# A nanobody against an archaeal thioredoxin family protein

The target, a thioredoxin family protein from Thermoproteota: MTSGVDGGEGVVRLRLVCRSGDYWCYTLRSWFNEVKDILEGEYNVKLELAEEPNEEVEAPLIVDESGDIVVAGVPEEPGYLIEELKLYLDRRFYPSSRDISSRQG

The starting nanobody, or binder: QVQLQESGGGLVQAGGSLRLSCAASRSSSVIVKMNWYRQPPGMQRELVATITIADLTTYADSVKGRFTISRDRARNTVYLQMNSLKPEDTGVYYCNAGAARGYSTEPDDYWGQGTQVTVSS

Backbone model:
């Protein structure tokens, strides 16, 4: 129940790996911006998405600062993007909490 | 496919320094982590240092404060600065990259051929 955002700097920093000027990268960033507020409210965090240009990549990739892959390619709809981001945020903030009280961690 | 080439190994006296380099080829695979491993004589390969796509670094306890991992994005090259070397640092040092393909969330591992570091007492 209690948010950890105040003292913990609850900021999730993601990197969007894309070719410069790639239309699909623009689409993915646009969808991210549309869903950002919903997820920030649900998880009580701040989400940041920084560009990481890579002229060799064949499809967009969203990774976190630790190098974990969050989204590979472009989801068919913004709703699938929400679900992939939720899976990542659950894993990051509520690992192994399904069988145990999550208030510990 | 990511190709990795290490360089900078050699023979050095205890207390000395070496700088290893790992040049990565450009590819459609995205390097999300670069690691240095080492294999001491007659022992298993062990992780020494990691640097992520966001420049976060981690180190094995045995090298903290002595080794520094860094990278040059323009040259697609990762470095391992090794100071205050000890005979126990002797081994073959390998560069390893964890890399993602654009349609898969399962990263692949790529390995260099290794560079020998020998620290004499």
């Amino acid at each position: 129940m209690t948010s950890g955002v105040d003292g913990g700097e609850g900021v999730v920093r993601l990197r969007l790996v894309c070719r410069s000027g790639d239309y699909w990268c623009y689409t993915l960033r646009s969808w991210f911006n549309e869903v950002k507020d919903i997820l920030e409210g649900e998880y009580n965090v701040k989400l940041e998405l920084a560009e990481e240009p890579n002229e060799e990549v064949e499809a967009p990739l969203i990774v976190d600062e630790s190098g974990d892959i969050v989204v590979a390619g472009v989801p068919e709809e913004p709703g699938y993007l929400i679900e992939e981001l939720k899976l990542y945020l659950d894993r990051r903030f509520y690992p192994s909490s399904r069988d145990i009280s999550s208030r510990q961690g | 496919q990511v190709q990795l080439q290490e360089s900078g190994g050699g023979l050095v006296q205890a207390g000395g320094s070496l700088r290893l380099s790992c040049a990565a080829s450009r590819s459609s695979s995205v390097i999300v982590k670069m690691n240095w491993y080492r294999q001491p004589p007659g022992m298993q390969r062990e992780l020494v240092a990691t640097i992520t796509i966001a420049d976060l670094t981690t180190y094995a306890d045995s090298v903290k404060g002595r080794f520094t991992i860094s990278r040059d994005r323009a040259r697609n090259t990762v470095y391992l600065q090794m100071n205050s070397l000890k005979p126990e640092d002797t081994g073959v040092y390998y560069c390893n990259a964890g890399a993602a393909r654009g349609y898969s969330t399962e990263p692949d591992d790529y390995w260099g051929q290794g560079t020998q570091v020998t620290v004499s007492s």

The site combines strands and loops of the target. Its Val17, Leu61, Val63 and Ile69 offer nonpolar surface, bordered by acidic Glu52, Glu56, Glu58 and Glu65. The binder reaches it with its three variable loops, CDR1, CDR2 and CDR3, and with framework Arg73, which forms a salt bridge to target Glu52 while lying near the like-charged target Arg15. Numbering runs sequentially along each chain, without an antibody numbering scheme.

All structures and effects on binding here are computed, reflecting how a structure prediction model judged the interface, and none is measured. Each candidate carries swaps in the binder and is compared with the reference, the best design up to that point.

## The loops along the acidic border

Problem: How does Tyr103→Phe in CDR3 affect the starting design?

Solution: It is predicted to boost binding, and this candidate becomes the reference. Tyr103 rests against target Ala59, while Phe103, lacking the hydroxyl, also reaches Glu58. Elsewhere, binder Ala54 loses target Arg15 and binder Ala100 loses target Leu61. The ring may settle more easily here, but these mixed changes do not clearly explain the gain.

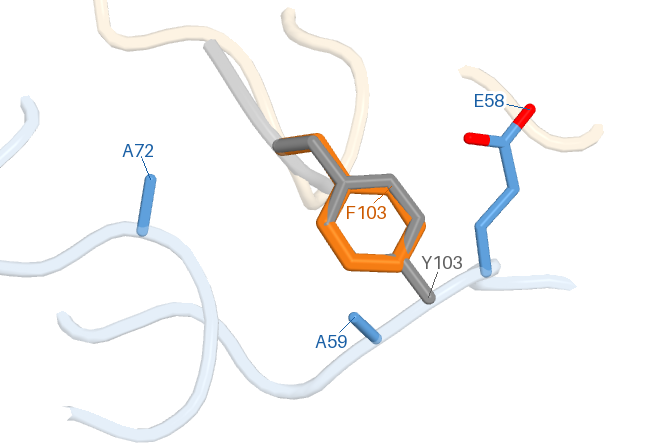
Tyr103→Phe near target Glu58, Ala59 and Ala72, with the old side chain gray, the new one orange and target residues blue. Only one of the repeated predictions is pictured each time, with dashes for its possible hydrogen bonds; the text follows the consensus of the predictions, so the two can differ.

Problem: What follows from Arg26→His in CDR1 together with Thr52→Arg in CDR2?

Solution: Computed binding goes down sharply, so the reference stays. Binder Arg26 lies against target Glu56, and binder Thr52 hydrogen-bonds to the backbone of target Glu65 while touching Ser66. The candidate cannot be placed reliably on the target. A long arginine may disrupt threonine's close fit, though either swap could be responsible.

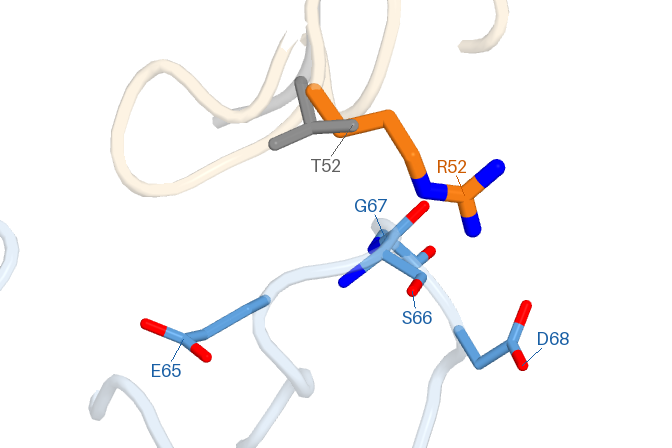
Thr52→Arg, overlaid on the reference pose, near target Glu65, Ser66, Gly67 and Asp68.

Problem: How does a candidate with Ser27→Ala in CDR1 and Ile53→Leu in CDR2 fare?

Solution: It ranks far worse and is dropped. In the reference, binder Ser27 shares a backbone hydrogen bond with target Glu56, and binder Ile53 nestles against target Glu52 and Val63. No dependable binding arrangement emerges after the swaps. Leucine matches isoleucine in size but branches differently, so shape may matter, although the effect of Ala27 cannot be separated.

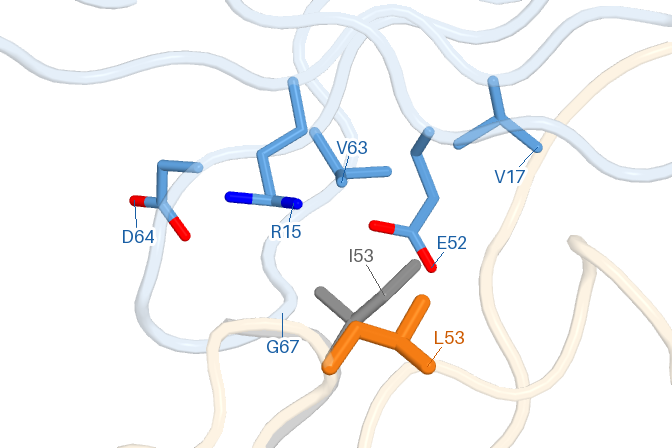
Ile53→Leu, overlaid on the reference pose, near target Arg15, Val17, Glu52 and Val63.

## Around target Gly67 and Ile69

Problem: What do Val32→Leu in CDR1 and Thr105→Lys in CDR3 do together?

Solution: Computed binding goes up, and both swaps enter the reference. Val32 meets target Gly67, and the longer Leu32 extends to Ile69 as well. Lys105 keeps threonine's contact with target Ile69, adding a hydrogen bond to the Val70 backbone and a salt bridge to Glu84. Lysine seems well suited, with a nonpolar stem and a charged tip, but the credit belongs to the pair.

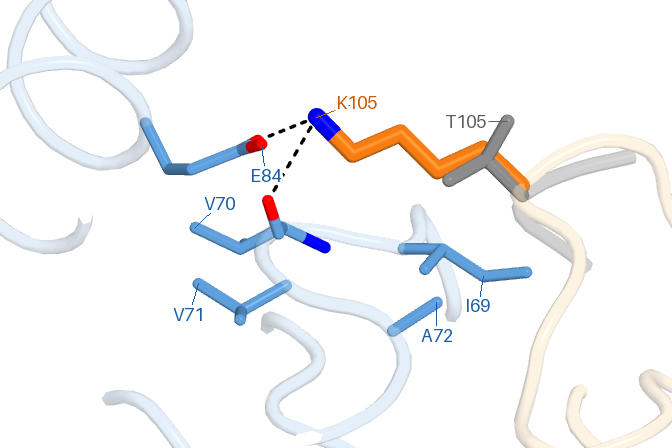
Thr105→Lys near target Ile69, Val70 and Glu84.

Problem: What happens with Val30→Ser and Leu32→Val, both in CDR1?

Solution: The pair is predicted to diminish binding greatly and is not kept. Binder Val30 sits among target Val17, Val57 and Leu61, and Leu32 covers target Gly67 and Ile69. With the swaps, the binder's position becomes uncertain. Earlier designs dock with Val32, so the likelier cause is a small polar serine facing an oily patch.

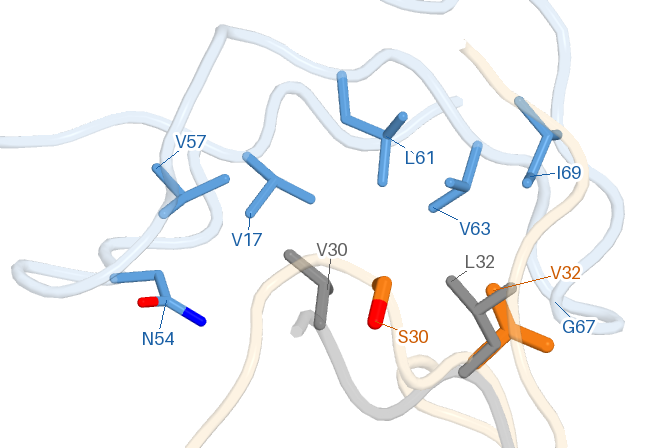
Val30→Ser and Leu32→Val, overlaid on the reference pose, near target Val17, Val57, Leu61, Gly67 and Ile69.

Problem: Does Lys33→Arg in CDR1 change anything?

Solution: Predicted binding holds about level, and Lys33 stays. Lysine only grazes target Ser66 and Gly67, whereas arginine hydrogen-bonds to their backbones and forms a salt bridge with Asp68. The new bonds bring no evident gain, perhaps because they do little more than replace bonds to water.

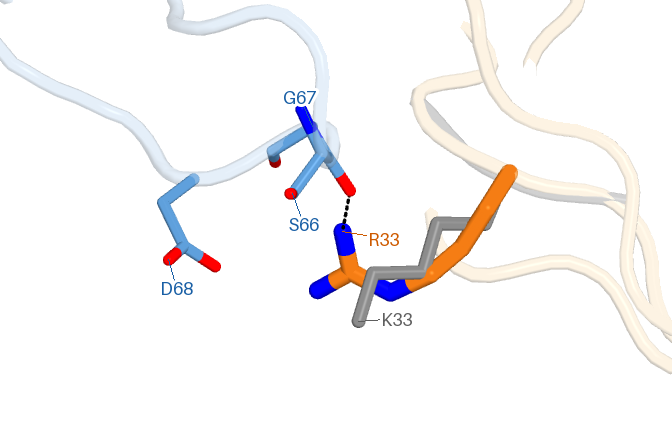
Lys33→Arg near target Ser66, Gly67 and Asp68.

## Near target Glu65 and Glu58

Problem: What is the effect of Ala54→Leu in CDR2?

Solution: This candidate ranks much worse, so Ala54 remains. Alanine touches target Glu65, and leucine adds Arg15. In CDR3, binder Arg101 gains target Glu58 while binder Ala100 loses target Ile69. A bulky nonpolar group between charged residues may nudge the whole binder out of its favored fit.

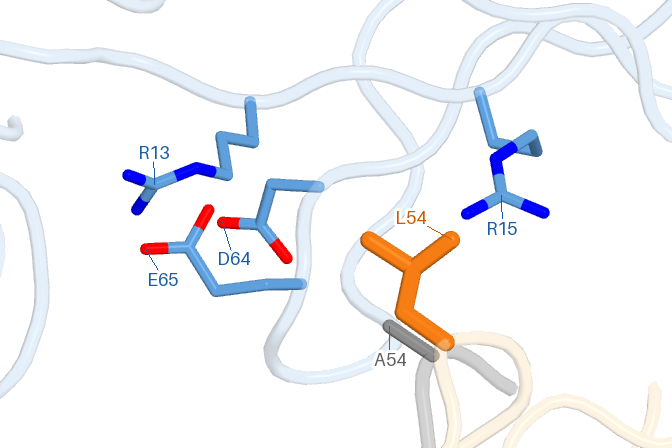
Ala54→Leu near target Arg13, Arg15, Asp64 and Glu65.

Problem: How do Ser28→Ile in CDR1 and Thr52→Leu in CDR2 compare with the reference?

Solution: Computed binding falls steeply, and neither swap is retained. Binder Ser28 only skims target Glu56, Val57 and Glu58, while Thr52 supplies the hydrogen bond to the target's Glu65 backbone. The model finds no convincing placement for the candidate. Leucine's side chain cannot make that bond, a plausible cause, though Ile28 may contribute.

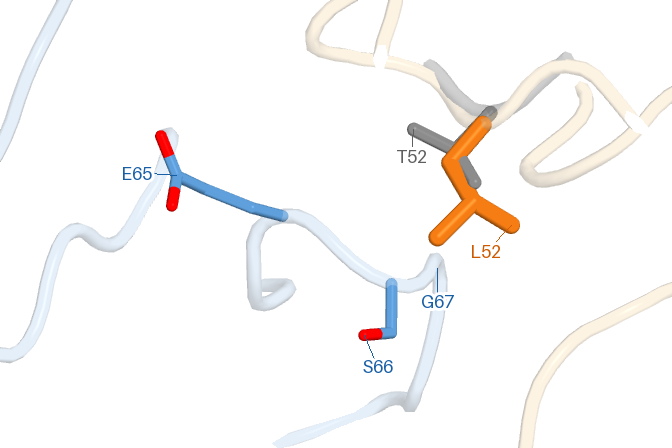
Thr52→Leu, overlaid on the reference pose, near target Glu65, Ser66 and Gly67.

Problem: Where do Gly102→Tyr and Lys105→Ile, both in CDR3, leave the design?

Solution: They are predicted to diminish binding, and the reference stands. Gly102 hardly reaches target Ala59, Ala72 and Gly73. Tyr102 lies against target Glu58 and Ala59, but binder Phe103 loses its own hold on Ala59. Ile105 merely brushes target Ile69 and gives up lysine's bonds to Val70 and Glu84. Lost polar bonds, competition between the rings, or both could explain the decline.

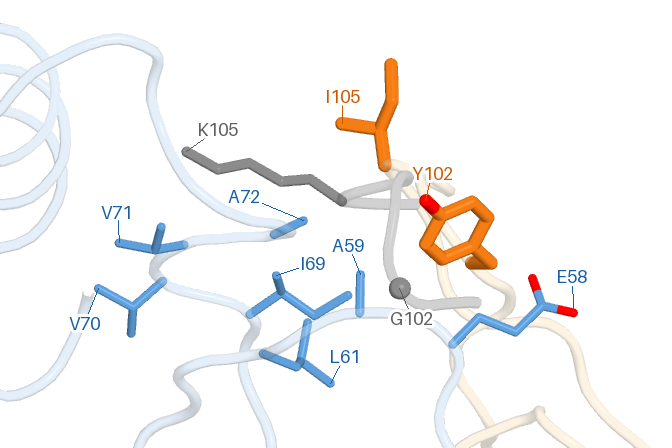
Gly102→Tyr and Lys105→Ile near target Glu58, Ala59, Ile69, Val70 and Val71.

Problem: What comes of pairing Arg26→His in CDR1 with Ile53→Thr in CDR2?

Solution: The result ranks far below the reference and is set aside. His26 retains little of arginine's contact with target Glu56. Thr53 trades isoleucine's fit against target Glu52 and Val63 for faint contact with Arg15 and Glu52. Binder Lys33 gains a salt bridge to target Asp68, but binder Arg73 loses its bridge to Glu52, and binder Val30 and Ala100 lose target Val17 and Ile69, respectively. The smaller, polar threonine may loosen this region, though His26 could share the blame.

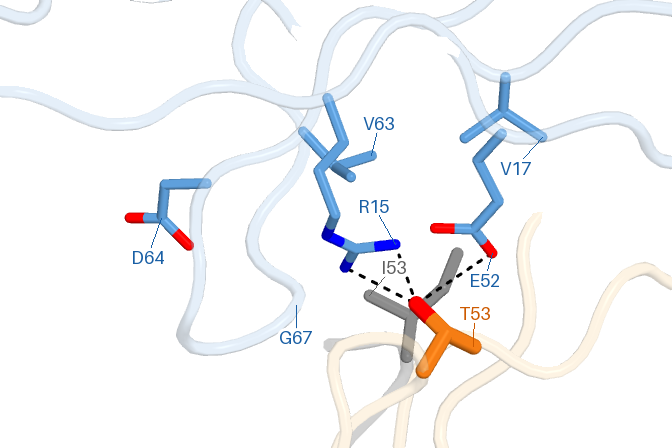
Ile53→Thr near target Arg15, Val17, Glu52 and Val63.

Problem: How does the binder respond to Arg26→Leu in CDR1 plus Phe103→His in CDR3?

Solution: It ranks about the same, and the reference is unchanged. Leu26 scarcely meets target Glu56, and position 103 shifts from target Ala59 to Glu58. Binder Ser28 and Ser29 gain backbone hydrogen bonds with target Glu56. Binder Val30 exchanges target Leu61 for Asn54, and binder Ala100 loses target Ile69. Gains and losses may cancel, and Arg26 appears replaceable in this combination.

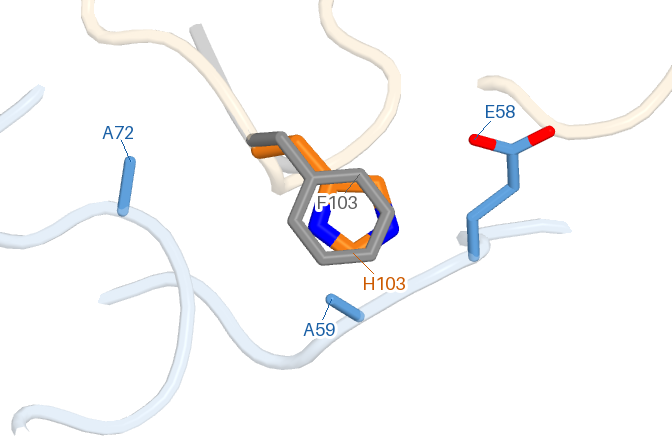
Phe103→His near target Glu58, Ala59 and Ala72.

Problem: What does Gly102→Gln in CDR3 do alone?

Solution: Computed binding is essentially unmoved, so the swap is not adopted. Where glycine makes only glancing contacts, glutamine hydrogen-bonds to target Glu58. Holding a flexible side chain still may cost as much as the bond returns.

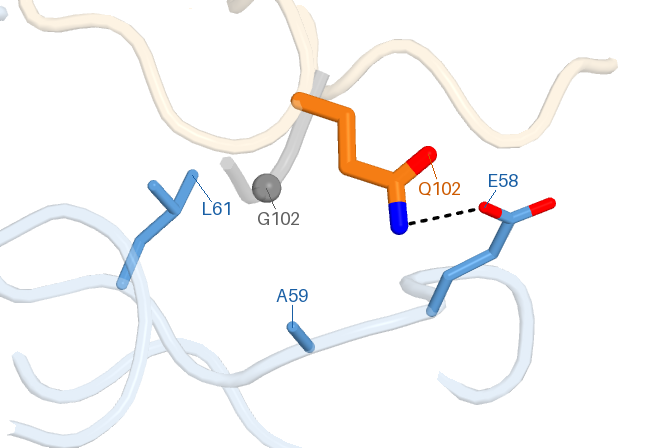
Gly102→Gln near target Glu58, Ala59 and Leu61.

## The target's Val63–Gly73 stretch

Problem: What is the outcome of Lys33→Pro in CDR1?

Solution: Proline is predicted to diminish binding severely and is rejected. Lys33 has only marginal contact with target Ser66 and Gly67, yet the candidate has no trustworthy docked position. Since arginine is tolerated, the cause may be proline's constrained backbone and missing amide hydrogen, or the loss of positive charge.

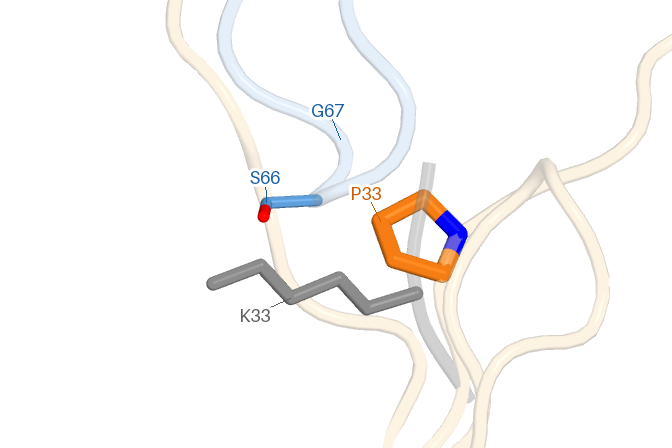
Lys33→Pro, overlaid on the reference pose, near target Ser66 and Gly67.

Problem: How does Ile53→Val in CDR2 rank?

Solution: It ranks far worse, and Ile53 is kept. Valine, one carbon smaller, replaces firm contact with target Glu52 and Val63 with light touches on these and on Arg15, Asp64, Glu65 and Gly67. This swap isolates position 53. Alongside the leucine and threonine candidates, it suggests that both isoleucine's reach and its shape matter.

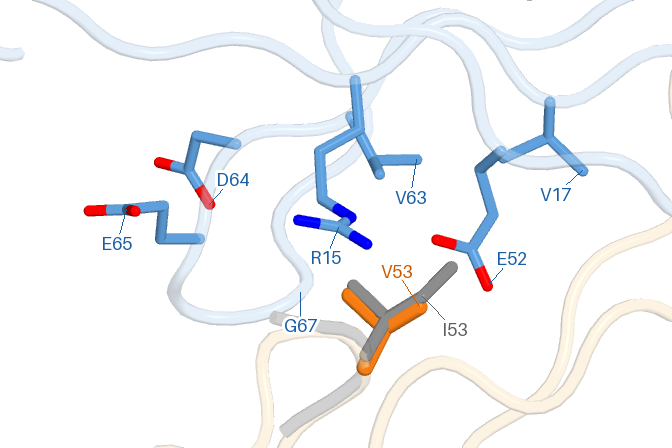
Ile53→Val near target Arg15, Glu52, Val63, Asp64, Glu65 and Gly67.

Problem: What results from Gly102→Ala with Phe103→Tyr in CDR3?

Solution: Computed binding goes up, making this the reference. Ala102 rests on target Glu58, where glycine has no comparable contact. The restored Tyr103 keeps target Ala59 and adds Gly73. Alanine may steady the loop without crowding the ring. Phenylalanine ranks better earlier, so the preference at 103 may depend on its neighbors, and neither swap is isolated here.

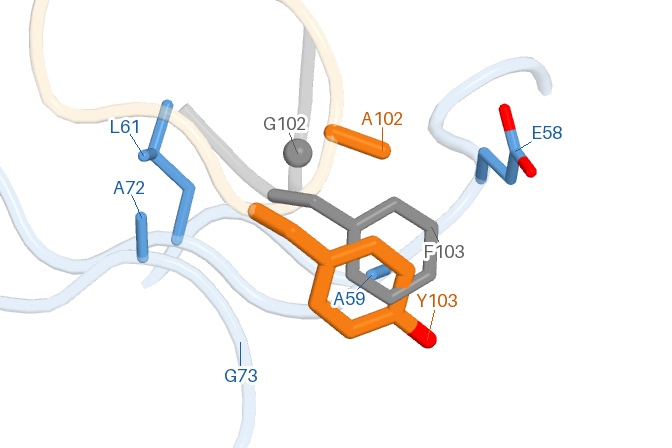
Gly102→Ala and Phe103→Tyr near target Glu58, Ala59 and Gly73.

Problem: What about Thr52→Ser in CDR2 with Ser104→Gly in CDR3?

Solution: Predicted binding drops a long way, and the reference holds. Binder Thr52 engages target Glu65 and Ser66, while binder Ser104 only grazes target Ile69 and Ala72. The candidate's placement is unreliable. Serine keeps a hydroxyl, so threonine's methyl group may matter too, or glycine may make CDR3 too flexible.

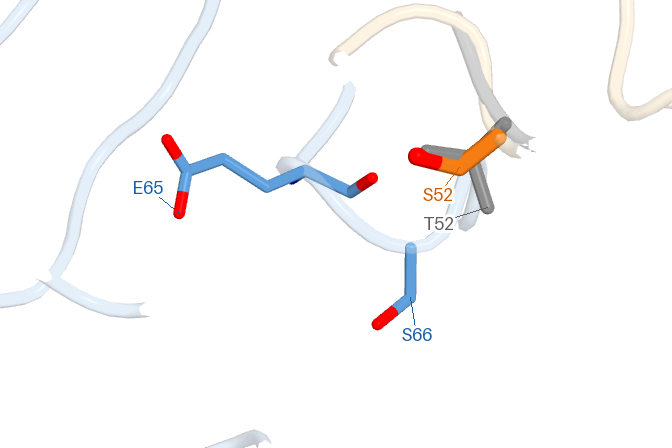
Thr52→Ser, overlaid on the reference pose, near target Glu65 and Ser66.

## The whole interface

The best design overall differs from the start by Val32→Leu, Gly102→Ala and Thr105→Lys. It ranks far better than the start, and its interface is predicted with confidence.

Its sequence: QVQLQESGGGLVQAGGSLRLSCAASRSSSVILKMNWYRQPPGMQRELVATITIADLTTYADSVKGRFTISRDRARNTVYLQMNSLKPEDTGVYYCNAGAARAYSKEPDDYWGQGTQVTVSS

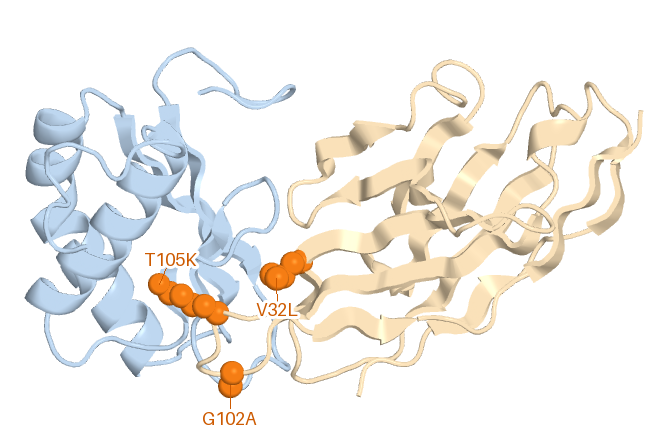
The final complex, with the target pale blue, the binder pale orange and side chains that differ from the start as orange spheres.

The predictions favor a binder that covers the target's nonpolar surface with closely fitting aliphatic side chains: Val30 on target Val17, Val57 and Leu61, Ile53 on Val63, and Leu32, Ala100 and Pro107 around Ile69. By target Glu65, they favor a small Ala54 and the hydrogen-bonding Thr52, although every replacement of Thr52 comes with a second swap.

At the edges, the favored design pairs binder Arg73 with target Glu52 and uses the long, positive Lys105 to reach target Val70 and Glu84. A small residue at binder position 102 beside an aromatic ring at 103 suits target Glu58 and Ala59.

The predictions argue against shrinking Ile53, adding bulk at 54, placing proline at 33 and, less certainly, making position 30 polar. Extra polar bonds from binder positions 33 and 102 bring no computed benefit by themselves, so preserving the close fit appears to matter more than adding contacts.